Researcher: What chemical problem does this site pose?

Modeller: The target is Toxin, a protein from Rhizobium, and the binder is a nanobody. The site combines helices rich in glutamate with an edge strand at the target's start. Between the acids lie alanine, leucine and tyrosine, and a few arginines sit nearby. A binder therefore has to answer negative charge while covering greasy and aromatic surface. Every verdict on binding here, like every structure, comes from computation and not from an experiment.

Researcher: Here are the two sequences, each numbered by simple counting along the chain.
Target: MSYRLTRRAADNIREIYRRGTEIFGEAQAEAYHLHLEYVFELIADNPQISPERTEITPPARVHPAGSHLVIYRLKDNGDVIIIAVPNARADWQDNFG
Starting nanobody: QVQLQESGGGLVQPGGSLRLSCAASGSISKNGIMGWYRQTPGNQRELVATISYRGFTYYADSLKGRFTISRENAENTVYLQMNSLKPEDTAIYYCKYMVRVNAYTRVSYWGQGTQVTVSS

Folding the sequences together gives this model.
């Protein structure tokens, strides 16, 4: 097991897929989903790839993934938790403090 | 609960081709994503390609065009066709199987790796 998702992150991913299928078609949505899963694995293998953002409450790390951001944190034991996958152009910081 | 067996690695001259195979056994799901990664000494594993059960693919940008991933679902086997091999392709190639066991939990399994050596 390389990482876990919060409910918010899982909901984000489902909505991204649903809207992507509606707007761009299944092939594009599937390719984008594979890209997201790859980014999650990259983070899990390199948890400190993005710096911790202390202006966010509670502090979290932010890594780009296509048109989205991957918000994550490390647990005390080093495990990675994917907190949210907001659109990069949205006011995502309003949901974090 | 999933075992992966890679094969097809070996020594090849520059410009040559190899076809890697990875057979998955155990609790295989239609939601499983299979893929190939590679690793050189002192570096992190890097993505080569992934493929969904339905056949949708994703490739690392640097490898597009020379490598092709494919999947035979009846045999739970994924393949990597590697053409126009270069010395920088020398690495241990790992098969990976990833499945969503529920909405929140992903589980990944790795093979033991197969060495590909491209000698100039």
């Amino acid at each position: 097991m390389s990482y876990r998702l919060t409910r918010r992150a899982a909901d984000n991913i489902r909505e991204i897929y649903r809207r992507g299928t509606e707007i761009f078609g299944e092939a594009q949505a599937e390719a984008y989903h594979l890209h997201l899963e790859y980014v999650f694995e990259l983070i899990a293998d390199n948890p400190q790839i993005s710096p911790e953002r202390t202006e966010i409450t509670p502090p979290a790390r932010v890594h780009p993934a296509g048109s989205h951001l991957v918000i994550y944190r490390l647990k005390d034991n080093g495990d990675v938790i994917i907190i949210a996958v907001p659109n990069a152009r949205a006011d995502w910081q309003d949901n974090f403090g | 609960q999933v075992q992966l067996q890679e094969s097809g690695g070996g020594l090849v001259q520059p410009g040559g081709s190899l076809r890697l195979s990875c057979a998955a056994s155990g609790s295989i799901s239609k939601n499983g994503i299979m893929g190939w990664y590679r690793q050189t000494p002192g570096n992190q594993r890097e993505l080569v390609a992934t493929i969904s059960y339905r056949g949708f693919t994703y490739y690392a940008d640097s490898l597009k065009g020379r490598f092709t991933i494919s999947r035979e679902n009846a045999e739970n086997t994924v393949y990597l066709q590697m053409n126009s091999l270069k010395p920088e392709d020398t690495a241990i190639y790992y098969c990976k199987y990833m499945v969503r066991v529920n909405a929140y939990t992903r589980v990944s399994y790795w093979g033991q790796g197969t060495q590909v050596t491209v000698s100039s």

Modeller: In the starting model, CDR2 lies over target residues Glu26, Ala27, Glu30, Leu34, His35 and Tyr38. CDR3 reaches Glu37 and Glu41 and runs along the strand from Tyr3 to Leu5. This is the first parent sequence.

Researcher: The first step puts lysine in place of Phe56, in the binder's CDR2. Phe56 packs against the target's Glu26, Ala27 and Glu30. Does a positive charge suit those acids?

Modeller: The substitution is inferior by the score, so the parent sequence stays. Phe56 covers all three residues, but the model gives Lys56 no reliable placement. Opposite charge looks attractive on paper, yet the contacts can't say why it falls short.

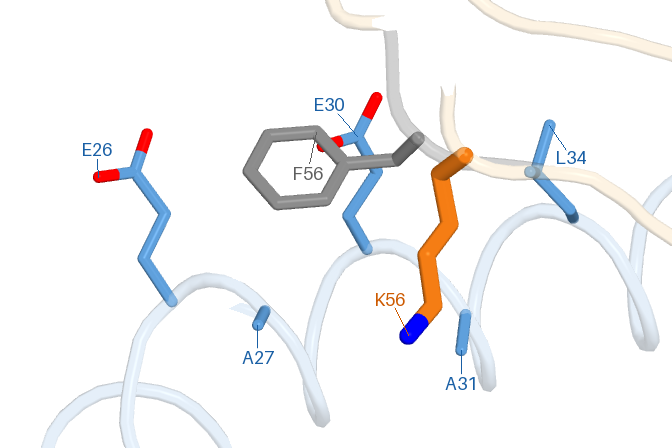
Lysine in place of Phe56, with the old side chain gray, the new one orange and target residues Glu26, Ala27, Glu30, Ala31 and Leu34 blue. In every panel, a dashed line is a polar contact in that particular model; a bond that most other predictions lack is treated as absent in the text.

Researcher: Next, isoleucine in place of Arg100, in CDR3. That arginine forms a salt bridge with the target's Glu37. What happens without it?

Modeller: Predicted binding is improved by a large margin, and the Ile100 version becomes the parent sequence. Ile100 makes only marginal contact with His33 and Glu37, while the binder's Tyr37 now packs on the target's Tyr38. One inference is that Glu37 can spare this partner, because the binder's Arg106 also pairs with it. The contacts alone don't account for so large a gain.

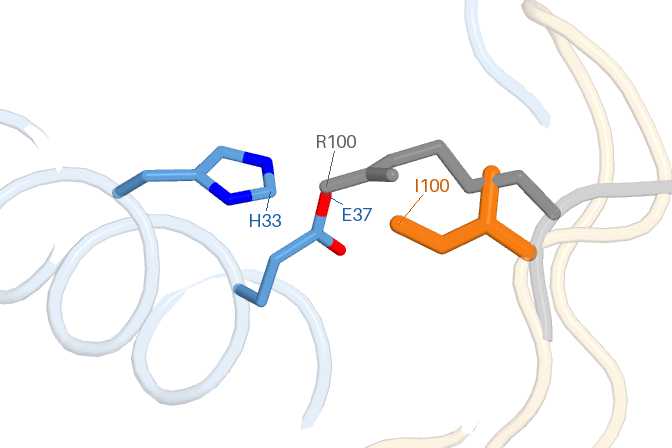
Isoleucine in place of Arg100, near target residues His33 and Glu37.

Researcher: Then threonine in place of Tyr58, in CDR2. The tyrosine packs on the target's Leu34 and His35. Can a small polar residue do its work?

Modeller: It is predicted to be strongly damaging, and the parent sequence is kept. Thr58 touches Tyr38 but loses the packing on Leu34 and His35. Neighbours shift too: Ser52 gains contact with Leu34, while Tyr37 comes off Tyr38 and Met98 off Glu37. The likely reason is size, since threonine is too small to cover what tyrosine covers.

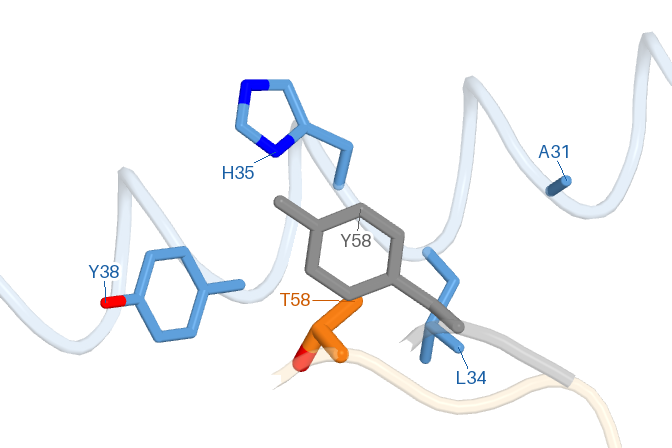
Threonine in place of Tyr58, beside target residues Ala31, Leu34, His35 and Tyr38.

Researcher: Now leucine in place of Met98, in CDR3, where methionine rests against the target's Glu37. Both side chains are greasy and similar in size. Does the swap matter?

Modeller: It does: the leucine version is superior by the score and becomes the parent sequence. Leu98 packs on Glu41 instead of Glu37. Elsewhere, Arg106 and Ser108 gain backbone-to-backbone hydrogen bonds with the target's Tyr3 and Met1, though Tyr37 gives up a hydrogen bond to Glu41. The improvement may owe more to how CDR3 settles along the strand than to leucine's own contact.

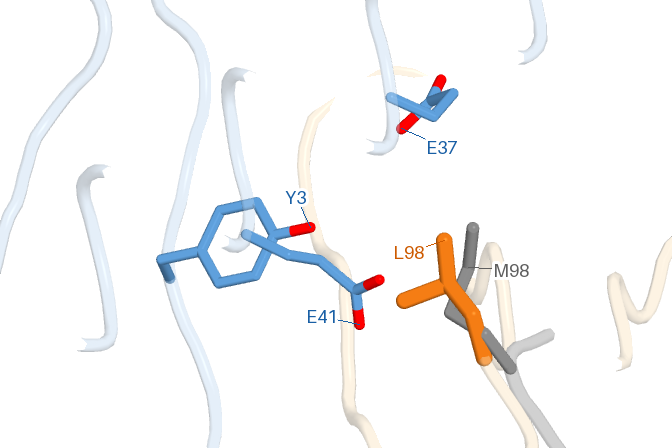
Leucine in place of Met98, near target residues Tyr3, Glu37 and Glu41.

Researcher: Back to CDR2, with tyrosine in place of Phe56. It keeps the ring and adds a hydroxyl near the target's acids. Is that useful?

Modeller: Predicted binding is essentially unchanged, so the parent sequence keeps Phe56. Tyr56 packs on Glu26, Ala27 and Glu30 just as phenylalanine does, and adds a hydrogen bond to Glu26. The shared aromatic packing probably matters more here than the extra polar contact.

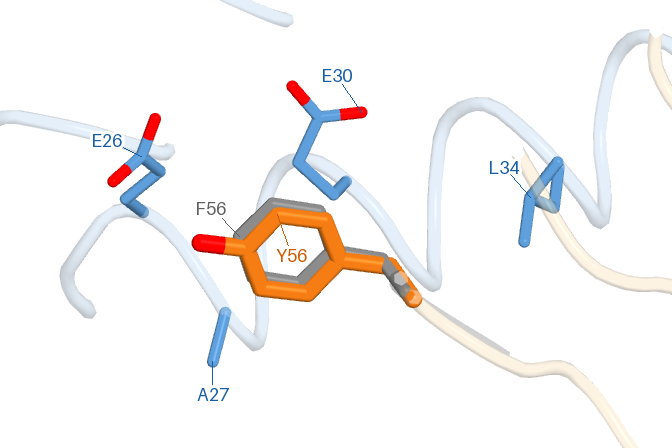
Tyrosine in place of Phe56, facing target residues Glu26, Ala27, Glu30 and Leu34.

Researcher: The next step tests glutamate in place of Ala103, in CDR3. The alanine makes only slight contact with the target's Leu5, Ala10 and Arg14. Does a partner for Arg14 help?

Modeller: This one is predicted to be tolerated, with no real change, and the parent sequence stands. Glu103 does form a salt bridge with Arg14 and packs on Ala10. Opposite charges meet as expected, but the score shows no benefit, perhaps because the pairing sits in water-exposed surroundings.

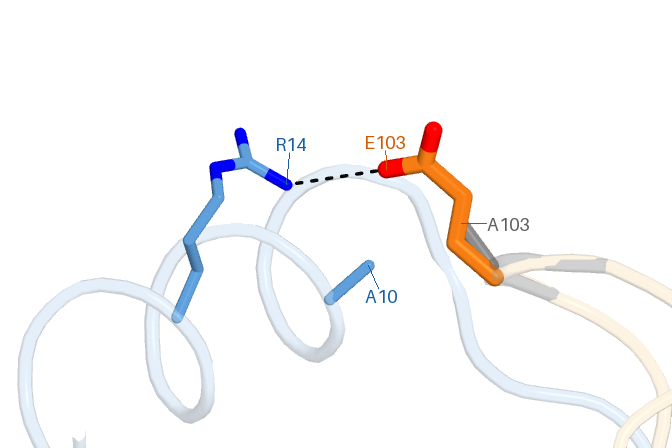
Glutamate in place of Ala103, near target residues Ala10 and Arg14.

Researcher: What about histidine in place of Leu98? Leucine packs on the target's Glu41, and histidine could add polar contacts.

Modeller: By the score it is inferior, and Leu98 remains in the parent sequence. His98 gains hydrogen bonds to Glu37 and Glu41 and still packs on Glu41. However, the backbone hydrogen bonds from Arg106 to Tyr3 and from Ser108 to Met1 disappear. Losing them may outweigh the new polar contacts.

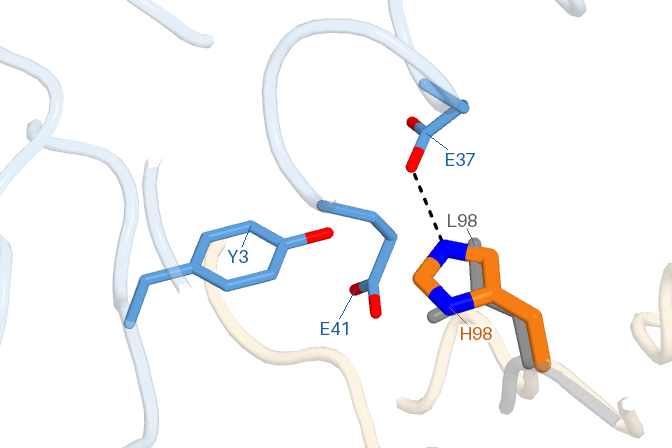
Histidine in place of Leu98, with target residues Tyr3, Glu37 and Glu41.

Researcher: Now lysine in place of Arg106, in CDR3. The arginine pairs with the target's Glu37, packs on Tyr3 and Leu5, and bonds to Tyr3 through its backbone. Lysine keeps the charge. Is that enough?

Modeller: Predicted binding is sharply reduced, so the arginine stays in the parent sequence. The model can't place Lys106 reliably, so the fate of each contact is uncertain. Positive charge alone evidently doesn't replace arginine here.

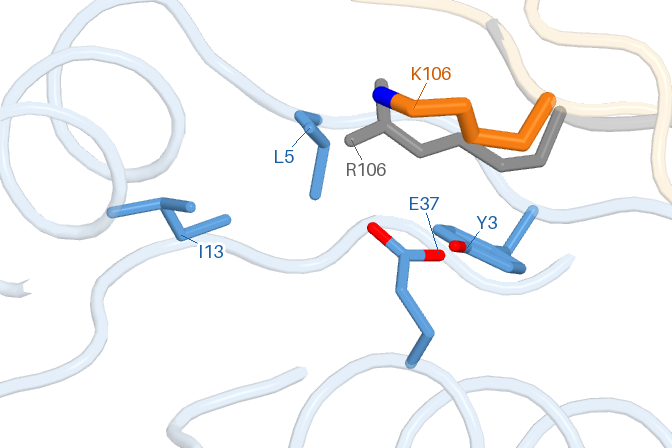
Lysine in place of Arg106, near target residues Tyr3, Leu5, Ile13 and Glu37.

Researcher: And valine in place of Arg106, giving up the charge for a compact greasy side chain beside Tyr3 and Leu5?

Modeller: That is heavily damaging in the predictions as well, and the parent sequence is unchanged. Val106 has no dependable placement either. It can't form arginine's salt bridge with Glu37, which plausibly contributes to the loss.

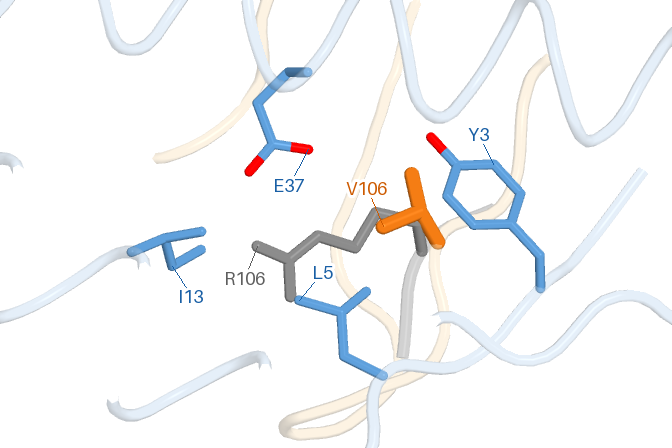
Valine in place of Arg106, laid onto the earlier design's pose near target residues Tyr3, Leu5, Ile13 and Glu37.

Researcher: The following step combines three substitutions: asparagine in place of Ser52 and tyrosine in place of Phe56, both in CDR2, and alanine in place of Val99 in CDR3. Ser52 only grazes the target's Leu34, and Val99 has no steady contact. How do they fare together?

Modeller: Together they are predicted to be advantageous, and all three enter the parent sequence. Asn52 forms a hydrogen bond to Glu30, and Tyr56 adds one to Glu26 while keeping its packing. Ala99 still has no steady target contact. Tyrosine at 56 made no difference alone, so the gain probably depends on Asn52, Ala99 or the combination, but nothing separates them.

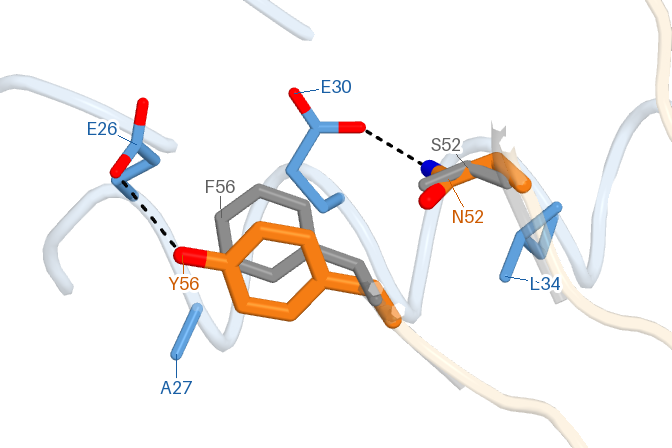
Asparagine in place of Ser52 and tyrosine in place of Phe56, near target residues Glu26, Ala27, Glu30 and Leu34.

Researcher: Another triple: lysine in place of Arg54 in CDR2, with phenylalanine in place of Ile100 and tryptophan in place of Tyr104 in CDR3. Arg54 pairs with the target's Glu26 and Glu30, and Tyr104 packs on Thr6, Arg7 and Ala10. Do bigger rings help?

Modeller: The set is far inferior by the score, and the parent sequence carries on without it. Lys54 keeps both salt bridges, and Phe100 gains packing on His33 and Glu37. Trp104 keeps its backbone hydrogen bond with Leu5 and its packing on Arg7 and Ala10, but loses Thr6. These mostly preserved contacts don't explain the size of the drop, and no single substitution can be blamed.

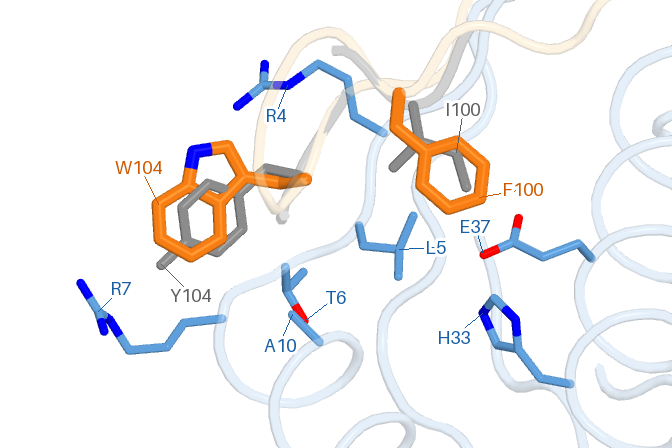
Tryptophan in place of Tyr104 and phenylalanine in place of Ile100, near target residues Arg4, Leu5, Thr6, Arg7, Ala10, His33 and Glu37.

Researcher: Try valine in place of Tyr53, a CDR2 residue with no steady contact with the target.

Modeller: The score barely registers it, so the parent sequence keeps Tyr53 and predicted binding is unchanged. Val53 has no steady target contact either, which fits the flat result.

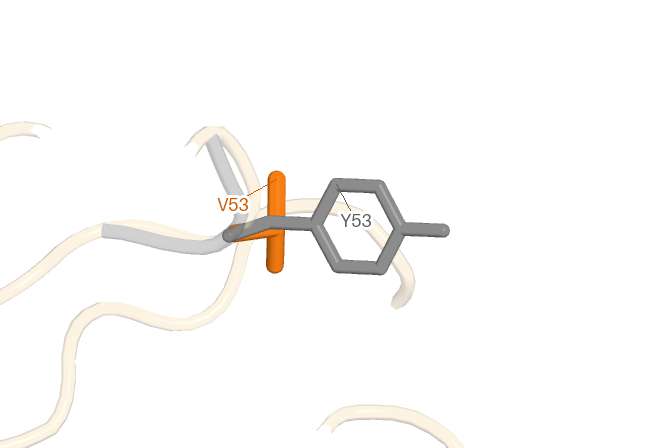
Valine in place of Tyr53, with no target residue close enough to be drawn.

Researcher: The parent sequence has changed since glutamate was tried in place of Ala103. Does the same substitution behave differently now?

Modeller: No, it is again tolerated without a predicted gain, and Ala103 stays. Glu103 once more pairs with the target's Arg14, this time without the packing on Ala10. The charges match, but that still doesn't translate into a better score.

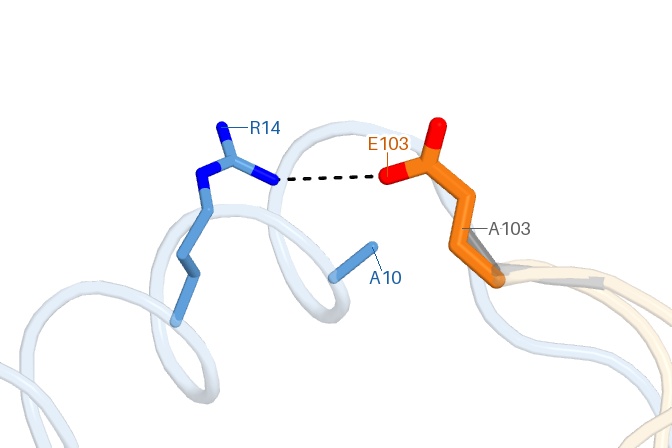
Glutamate in place of Ala103 in the newer parent, near target residues Ala10 and Arg14.

Researcher: Next, serine in place of Thr57, in CDR2. Threonine lightly touches the target's Ala31 and Leu34. Does trimming it matter?

Modeller: Predicted binding holds level, and the parent sequence stays as it is. Ser57 makes the same light contacts, so a small change in size at the margin appears to cost little.

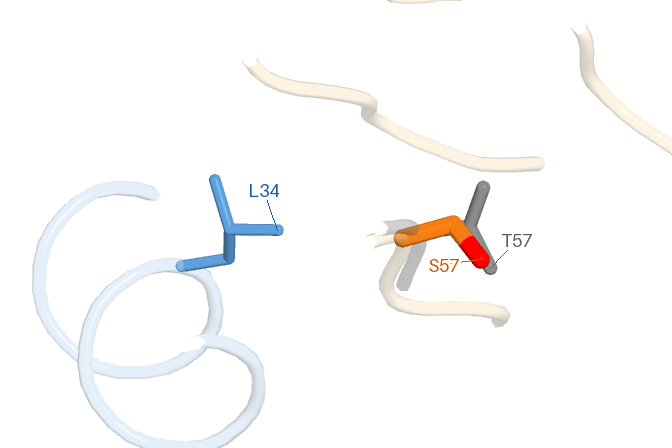
Serine in place of Thr57, near target residue Leu34.

Researcher: Three more together: aspartate in place of Asn31 in CDR1, and aspartate in place of Asn102 and threonine in place of Val107 in CDR3. Only Val107 has a steady contact, packing on the target's Ser2.

Modeller: As a set they are neutral by the score, and none is carried forward. Thr107 exchanges the packing for a hydrogen bond to Ser2, while both aspartates remain without steady contact. Small opposing effects could be hidden in the total.

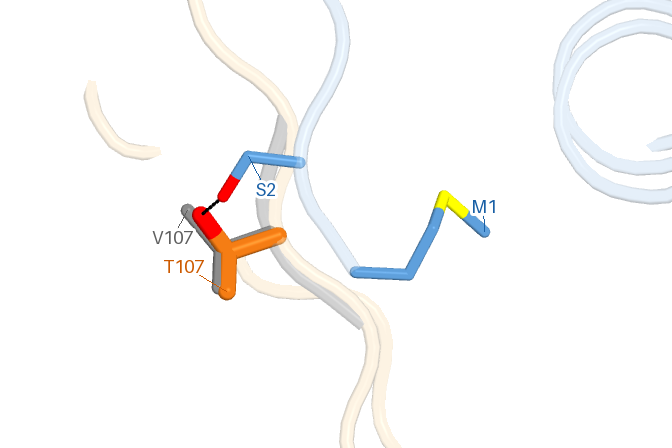
Threonine in place of Val107, near target residues Met1 and Ser2.

Researcher: Now proline in place of Arg54 and phenylalanine in place of Tyr56 in CDR2, with leucine in place of Arg106 in CDR3. Two of these remove arginines that pair with the target's glutamates. What follows?

Modeller: A severe predicted loss, so the parent sequence keeps all three original residues. None of the new side chains is placed with confidence. Losing positive charge opposite Glu26, Glu30 and Glu37 is a plausible cause. The result agrees with the earlier failures at 106, but this step can't divide the blame.

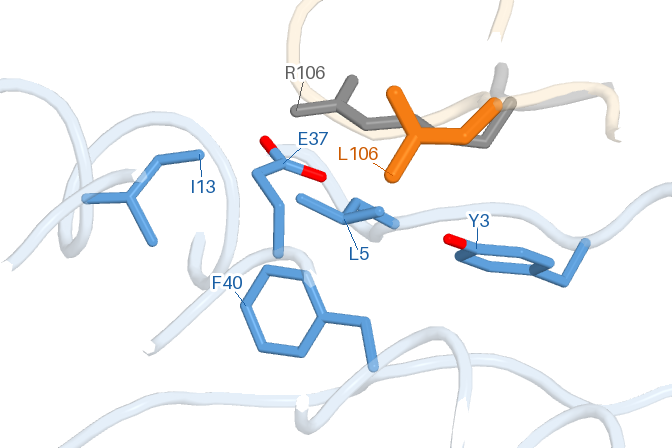
Leucine in place of Arg106, laid onto the earlier design's pose near target residues Tyr3, Leu5, Ile13, Glu37 and Phe40.

Researcher: Then histidine in place of Val107, opposite the target's Ser2. Is a larger, polar ring acceptable?

Modeller: It is predicted to be tolerated, with no meaningful change, and Val107 stays in the parent sequence. His107 only lightly touches Met1 and Ser2. This contact seems to carry little of the predicted binding.

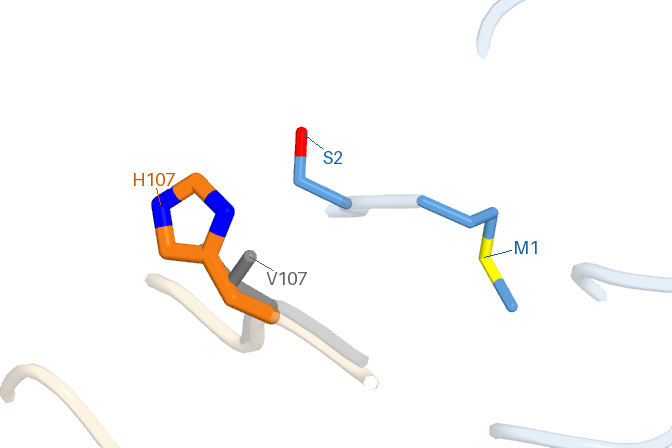
Histidine in place of Val107, near target residues Met1 and Ser2.

Researcher: Finally, methionine in place of Tyr58. Tyrosine packs on the target's Leu34, His35 and Tyr38 and hydrogen-bonds to His35. Methionine is long and greasy but can't offer a hydroxyl.

Modeller: The two are about equal by the score, so the parent sequence retains Tyr58. Met58 packs on the same three residues and loses only the hydrogen bond. Coverage by a large side chain appears to matter more than that bond.

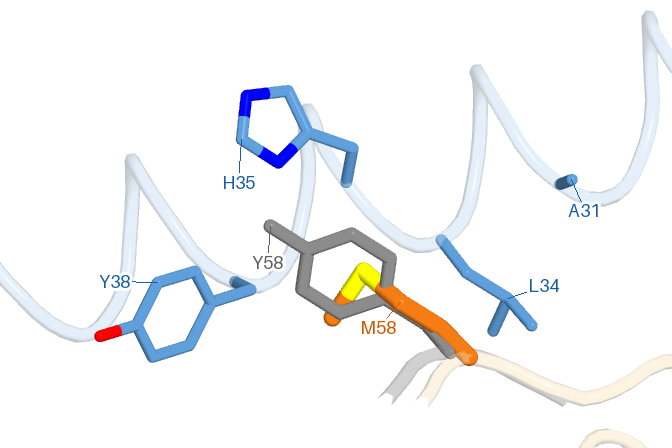
Methionine in place of Tyr58, beside target residues Ala31, Leu34, His35 and Tyr38.

Researcher: Which sequence comes out best overall?

Modeller: The parent formed at the Asn52, Tyr56 and Ala99 step, which also carries Leu98 and Ile100. It is far superior to the starting design by the score, and its modelled interface is confident.
Final nanobody: QVQLQESGGGLVQPGGSLRLSCAASGSISKNGIMGWYRQTPGNQRELVATINYRGYTYYADSLKGRFTISRENAENTVYLQMNSLKPEDTAIYYCKYLAIVNAYTRVSYWGQGTQVTVSS

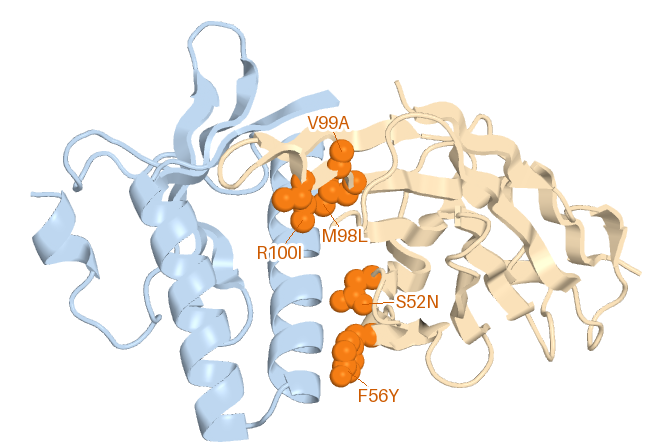
The whole final complex, with the target pale blue, the binder pale orange and the side chains that differ from the start as orange spheres.

Researcher: So what does this target want from a binder?

Modeller: The predictions favor arginine at 106 above all. It pairs with Glu37 and lies along Tyr3 and Leu5, and lysine and valine both fail there. Position 58 needs a large side chain over Leu34, His35 and Tyr38: tyrosine and methionine serve equally, while threonine is too small. Position 56 favors an aromatic ring against Glu26, Ala27 and Glu30, with lysine inferior. In CDR3, leucine is preferred to methionine or histidine at 98, and isoleucine to arginine at 100.

Some advice is less certain. Arg54 and Tyr104 make extensive modelled contacts and are sensible to keep, but they change only in combinations. Asn52 and Ala99 arrive with a winning set, so neither has proven credit. Positions 53, 57, 103 and 107 look permissive.

The thing to avoid is counting contacts as if each were worth the same. Glu103 gains a salt bridge without a better score, His98 gains hydrogen bonds and scores worse, and Arg100 gives up a salt bridge to advantage. The predictions favor covering the greasy and aromatic patches and keeping the well-placed arginine at 106, rather than adding charge wherever an acid appears.